# Reshaping a nanobody against a tick globin

The starting design is a nanobody that rests all three CDR loops and part of its framework against a mostly helical face of a putative globin from Ixodes scapularis.

Target sequence: MSWLFGSASADMPSTKTGLTTSDKCAIKDTWTMFRRETRTNALSLFVALFSRYPEYQKMFPNFADVALKDMMQCPSLTAHALTVIYALASIIESIDDENTMVELIKKNIRNHVRRSVTPEHFVNINNLLIEVMQVKLRSRMTASVIVSWKKFFAMHDAVTRQTYDEFRAQSAVERAAGTSNSGV

Starting nanobody: QVQLVESGGGLVQAGGSLRLSCAASGFRFGVWRMEWYRQAPGKEREGVAYIGGRGHGTRYADSVKGRFTISRDNAKNTVYLQMNSLKPEDTAVYYCNVYVFEPGVPEGDYWGQGTQVTVSA

Co-folded model of the target and the binder:
Amino acid sequence: MSWLFGSASADMPSTKTGLTTSDKCAIKDTWTMFRRETRTNALSLFVALFSRYPEYQKMFPNFADVALKDMMQCPSLTAHALTVIYALASIIESIDDENTMVELIKKNIRNHVRRSVTPEHFVNINNLLIEVMQVKLRSRMTASVIVSWKKFFAMHDAVTRQTYDEFRAQSAVERAAGTSNSGV
Amino acid sequence: QVQLVESGGGLVQAGGSLRLSCAASGFRFGVWRMEWYRQAPGKEREGVAYIGGRGHGTRYADSVKGRFTISRDNAKNTVYLQMNSLKPEDTAVYYCNVYVFEPGVPEGDYWGQGTQVTVSA
């Protein structure tokens, strides 16, 4: 066997994201399994979120008072949960086009900067998603797969914080320039 | 296996007080939100109060605000419902409830068997 072929197969981390080809495959494969029951798994994420962080539920007037037992039958929560999962799906399904993937993350975060949602909220939600996947996928969530997901969410957190910093800098410029709004 | 066992129910006159307990086992108690429900004869089961696992986020049904207090003791894996100024309309079977979502425990809500509270006029 030629030694040239063995050395050419090294799996190097992306300079942009830190993800290897193996990481991307693990993420795509387990995400595909998780999506088989999208509605149920999206709702399970929000039940876990509002059990762990009940104060987060109050940020959503349309379902602030819904009991955990009733959440699986709540249409407004279902619609929101599906929206969140589909937004994340668009990000993950672009994982092989890292420039597009990063722009999808930024776009999602810009929709949240005006809602008093913080980067720490995303970290907590993302950590719970890994826990939900461990429960739903059981032995398919191996230690190495969990590491791959943690690397993915570390990249997501970095992009999130960059996007928040950009928003804060733009707001400071707008305040320093005044808000004369002569263009009404 | 998840178990919830309510106790402290009984017969009491209007204006009286009772303290309900729910002893929990089989899951990480201090992580998960605990809830009290009640079901009066001929009525649907309704939420009474809940408390978050981290000690945050209490909430009460309007009909019990100011009279009932939910609390928890994570060292004893127990949630409590202190019921003061009881009224005949508080008569119901009281249930504790938890939705558990963690590795090694089947996902879902779990219910106790309930404890009867009867408030006489």

Numbering runs sequentially along each chain, without an antibody scheme. CDR1 sits over target Ser51, CDR2 lies by target Pro54, and CDR3 reaches across the helices bearing target Ala48 and Val135. Every structure here is modeled, and every binding outcome is a prediction drawn from those models, not a measurement. Each candidate is built on the baseline, the best design so far, and compared with it.

## 1. Gly52Phe

Binder Gly52, in CDR2, just grazes target Pro54. What happens with a phenylalanine in its place?

Predicted affinity falls sharply, and the candidate has no reliable modeled pose. The ring may be too bulky, or the loop may need glycine's backbone freedom.

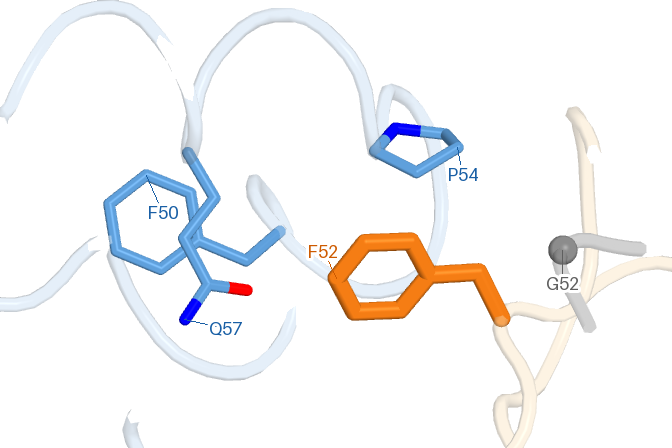
Gly52Phe near target Phe50, Pro54 and Gln57, with the old residue gray, the new one orange and target residues blue. In every panel, a dashed line is a polar contact in that particular model; some don't hold up in repeat predictions, and the text doesn't count them.

## 2. Gly52Ser

How does the much smaller serine fare in that same spot beside target Pro54?

Predicted affinity is lower, though less drastically, and the pose is again uncertain. Since even a small side chain costs something, tight space or backbone shape probably favors glycine, which stays.

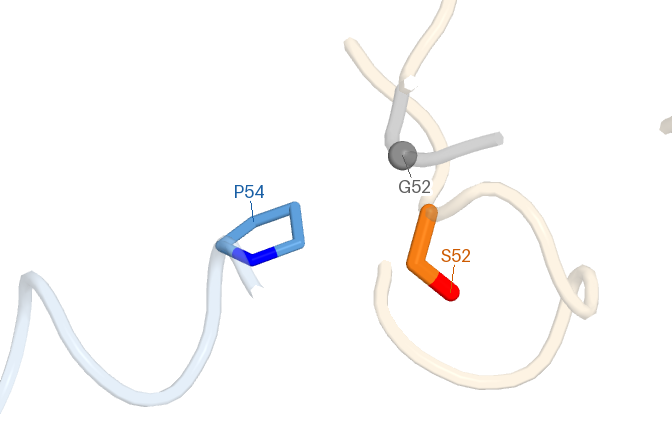
Gly52Ser beside target Pro54.

## 3. Arg54Leu

Binder Arg54, in CDR2, forms a salt bridge with target Glu55, leans on Tyr53 and hydrogen-bonds to the backbone of Arg52. What does a nonpolar leucine do here?

It is predicted to diminish binding greatly. No dependable pose emerges, so we can only infer that a greasy side chain suits this polar neighborhood poorly.

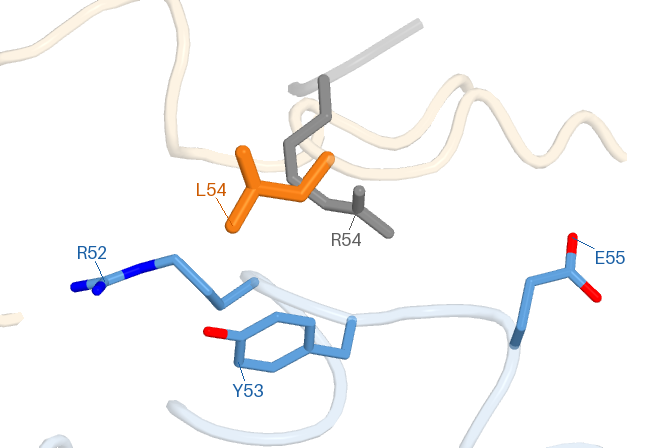
Arg54Leu with target Arg52, Tyr53 and Glu55.

## 4. Phe101Asp

In CDR3, binder Phe101 lies against target Ser44, Ala48, Val132, Val135 and Lys136. What follows if it becomes aspartate?

Predicted affinity is far lower, and the nanobody cannot be placed with confidence. Burying a charge on this largely nonpolar patch probably costs more than the nearby lysine can repay.

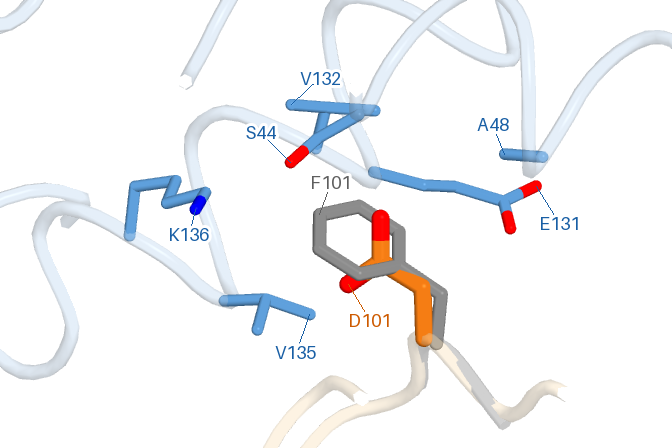
Phe101Asp laid onto the baseline's pose, with target Ser44, Ala48, Val132, Val135 and Lys136.

## 5. Arg54Trp

Return to binder Arg54 and its target partners Arg52, Tyr53 and Glu55. How does tryptophan's broad ring compare?

Predicted affinity falls steeply, with no trustworthy pose. As with leucine, hydrophobic bulk seems unwelcome here.

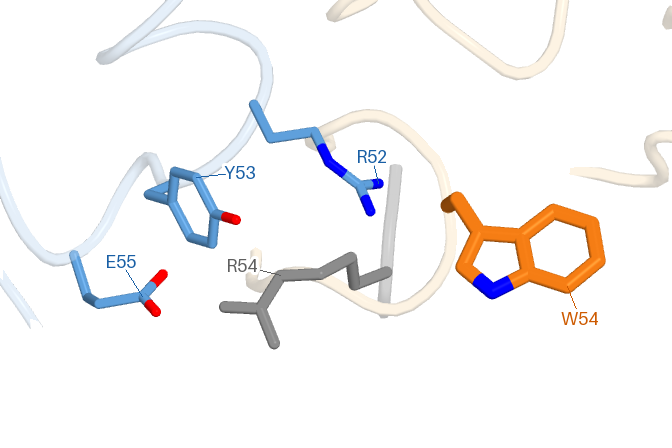
Arg54Trp with target Arg52, Tyr53 and Glu55.

## 6. Glu107Leu

Binder Glu107, in CDR3, makes a salt bridge with target Lys136. What if leucine removes that charge?

Predicted affinity is about the same, so the starting design remains the baseline. Leucine rests against target Lys136, and elsewhere binder Arg28 gains a salt bridge to target Glu131 while binder Arg54 loses its contacts. These gains and losses may cancel.

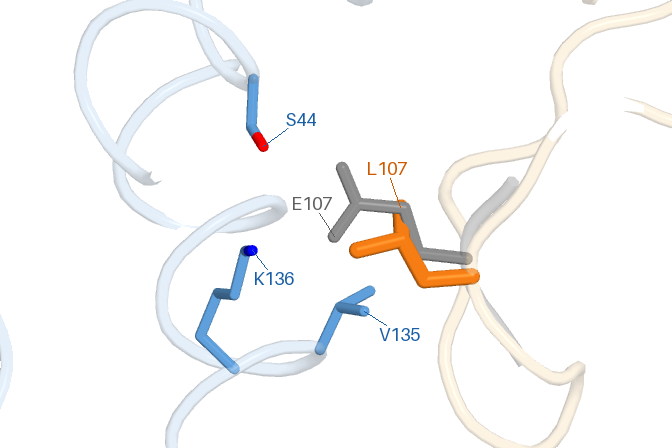
Glu107Leu with target Ser44, Val135 and Lys136.

## 7. Tyr99Arg

Binder Tyr99, in CDR3, presses against target Val47. What comes of exchanging its ring for a long, charged arginine?

Predicted affinity rises sharply, and this candidate becomes the baseline. Arg99 still touches target Val47. Elsewhere, binder Arg28 pairs with target Glu131, binder Arg33 and Tyr37 gain hydrogen bonds to the target backbone at Ser51 and Lys69 respectively, and binder Arg54 disengages. The nanobody may be seated better, but Glu107Leu produced similar shifts without benefit, so the contacts explain this only partly.

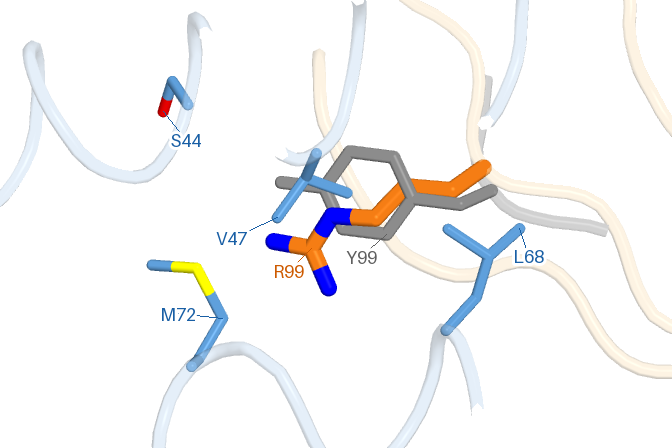
Tyr99Arg with target Ser44, Val47, Leu68 and Met72.

## 8. Val100Pro + Pro103Ile

In the baseline's CDR3, Val100 makes no lasting target contact, while Pro103 meets target Gln134. What happens when the first becomes proline and the second isoleucine?

The pair is predicted to boost binding, and both mutations carry forward. Ile103 reaches target Val135 as well as Gln134. Isoleucine may improve nonpolar packing while proline stiffens the loop, but neither can be credited alone.

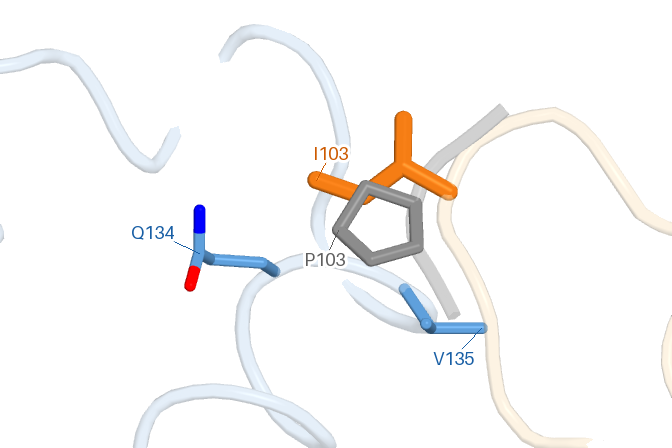
Pro103Ile with target Gln134 and Val135.

## 9. Arg99Tyr

Binder Arg99 now lies along target Val47 and Leu68. What does restoring tyrosine do?

Predicted affinity is higher, and Tyr99 rejoins the baseline. It touches target Val47, as binder Phe101 now does again, and binder Arg59 gains a hydrogen bond to the backbone of target Ala64. The preference at position 99 has reversed, plausibly because the mutations at 100 and 103 reshape the loop. A residue's value depends on its neighbors.

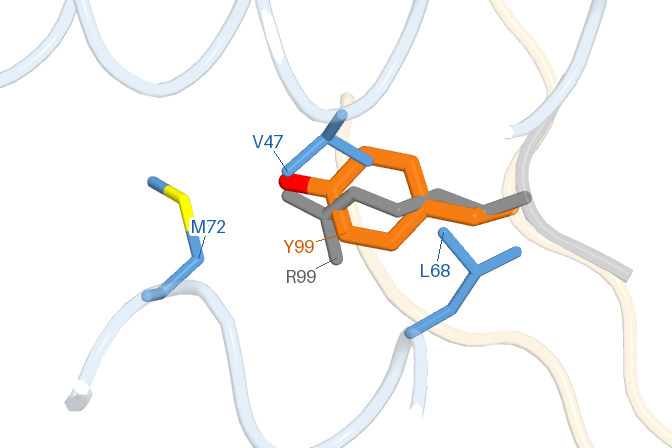
Arg99Tyr with target Val47, Leu68 and Met72.

## 10. Glu102Asp

Binder Glu102, in CDR3, only brushes target Val135. What is the effect of shortening it to aspartate?

Predicted affinity is essentially unchanged, and Glu102 stays. Aspartate makes the same glancing contact, while the backbone of binder Tyr99 gains a hydrogen bond to target Ser51. Side-chain length probably matters little at so marginal a contact.

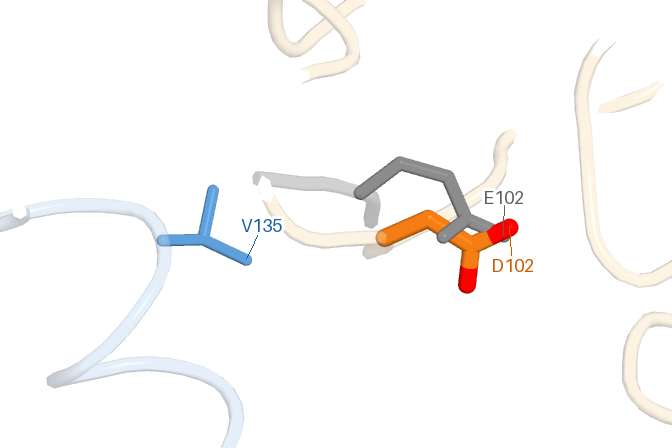
Glu102Asp beside target Val135.

## 11. Arg28Val

Binder Arg28, in CDR1, forms a salt bridge with target Glu131 but also sits near the positive charge of target Arg52. Which way does a neutral valine tip the balance?

Predicted affinity falls, and arginine is kept. Valine finds no stable contact, suggesting that the attraction was worth more than the repulsion cost.

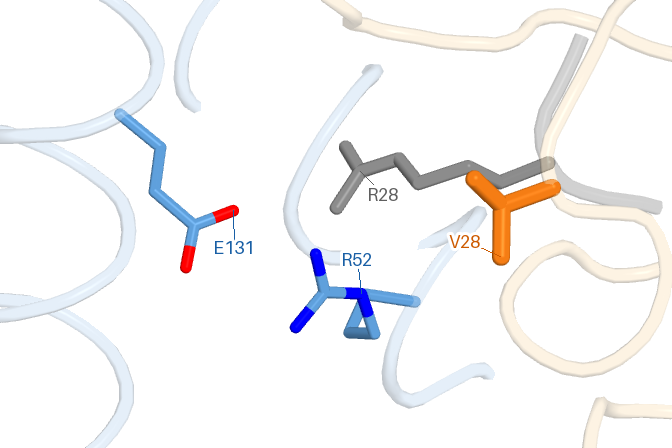
Arg28Val with target Arg52 and Glu131.

## 12. Phe101Val + Gly104Gln

In CDR3, binder Phe101 now covers target Ser44, Val47 and Ala48, and binder Gly104 skims target Arg138. What if the former shrinks to valine while the latter grows to glutamine?

Together they are predicted to diminish binding, and neither is kept. Val101 touches target Ala48 and Val135, Gln104 has no steady partner, and binder His56 loses its hold on target Tyr53, Pro54 and Glu55. Losing the ring may be responsible, but so may losing glycine's flexibility.

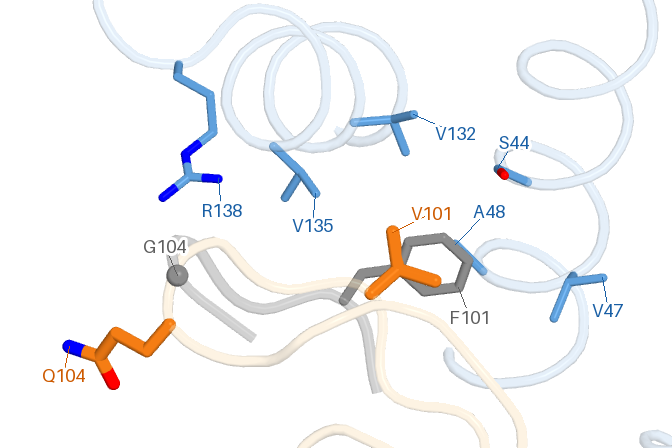
Phe101Val + Gly104Gln with target Ser44, Val47, Ala48, Val135 and Arg138.

## 13. Phe101Leu

Suppose only binder Phe101 changes, this time to leucine. How does that compare with a ring over target Ser44, Val47 and Ala48?

Predicted affinity is lower, so the baseline stands. Leucine contacts target Val132 and Val135 instead, and binder Arg33 slips off target Pro54. Hydrophobicity alone appears insufficient: the ring's size and flat shape probably matter.

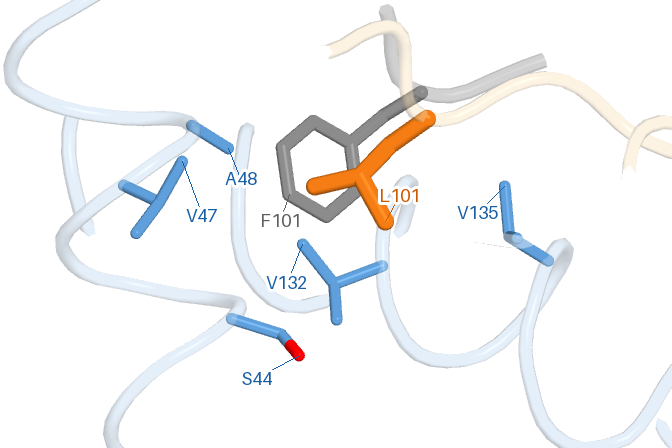
Phe101Leu with target Ser44, Val47, Ala48, Val132 and Val135.

## 14. Tyr50Leu + Arg54Asp

In CDR2, binder Tyr50 rests on target Pro54, while binder Arg54 by now has no persistent contact. What results from trimming the first to leucine and reversing the second's charge?

Predicted affinity rises, and both mutations enter the baseline. Leu50 still meets target Pro54, and Asp54 has no regular partner. The backbone of binder Tyr99 gains a hydrogen bond to target Ser51, though binder Tyr37 loses its packing. These contacts do not clearly explain the gain, and neither mutation is tested alone.

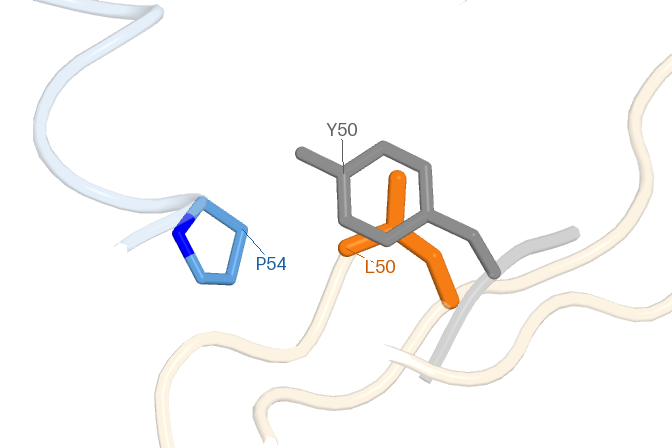
Tyr50Leu beside target Pro54.

## 15. Arg28Gln

Binder Arg28 still pairs with target Glu131. What happens with glutamine, which is polar but uncharged?

Predicted affinity is much lower, and Arg28 stays. Gln28 makes no sustained contact, and renewed packing by binder Tyr37 does not make up the loss. Taken with valine, this suggests the position needs positive charge and reach.

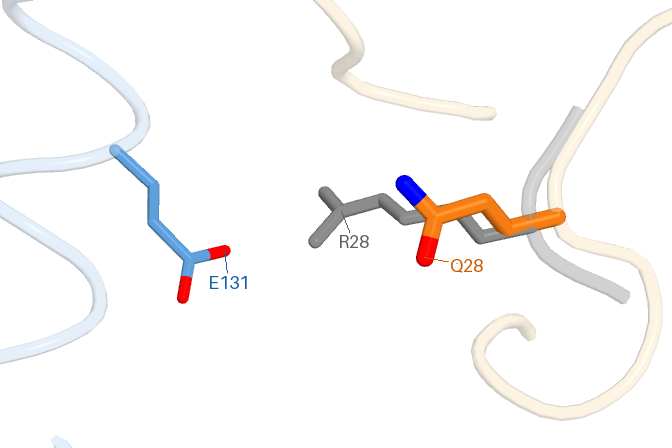
Arg28Gln with target Glu131.

## What this target wants

The best design overall carries Tyr50Leu + Arg54Asp + Val100Pro + Pro103Ile. Its predicted affinity is far higher than the starting design's, and its interface is modeled with confidence.

Final nanobody: QVQLVESGGGLVQAGGSLRLSCAASGFRFGVWRMEWYRQAPGKEREGVALIGGDGHGTRYADSVKGRFTISRDNAKNTVYLQMNSLKPEDTAVYYCNVYPFEIGVPEGDYWGQGTQVTVSA

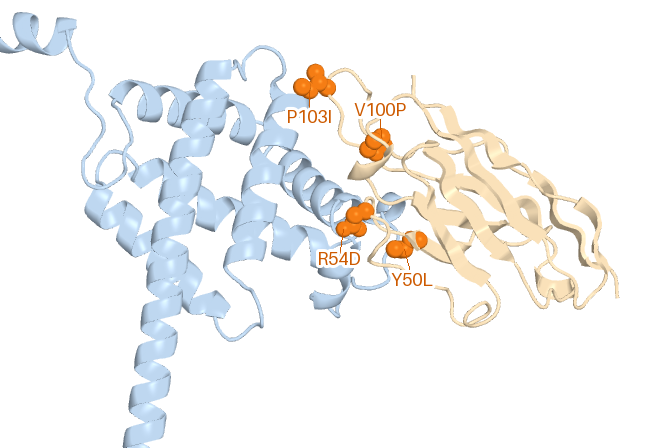
The final complex, with the target pale blue, the binder pale orange and side chains that differ from the start as orange spheres.

The predictions favor a long, positive side chain at binder position 28, facing target Glu131, and an aromatic ring at 101, over target Ser44, Val47 and Ala48. They favor Pro100 together with Ile103, which reaches target Val135, and in that loop they prefer tyrosine to arginine at 99. Leu50 and Asp54 are likewise supported only as a pair.

Untested binder residues also carry the modeled interface: Trp32 and Arg33 gather around target Ser51, Arg59 pairs with target Asp65, and Trp111 lies against target Lys69.

The predictions argue against neutralizing binder Arg28 or replacing Phe101 with an acidic or smaller aliphatic residue. At least in the starting design, they also favor keeping glycine at 52 and avoiding hydrophobic bulk at 54.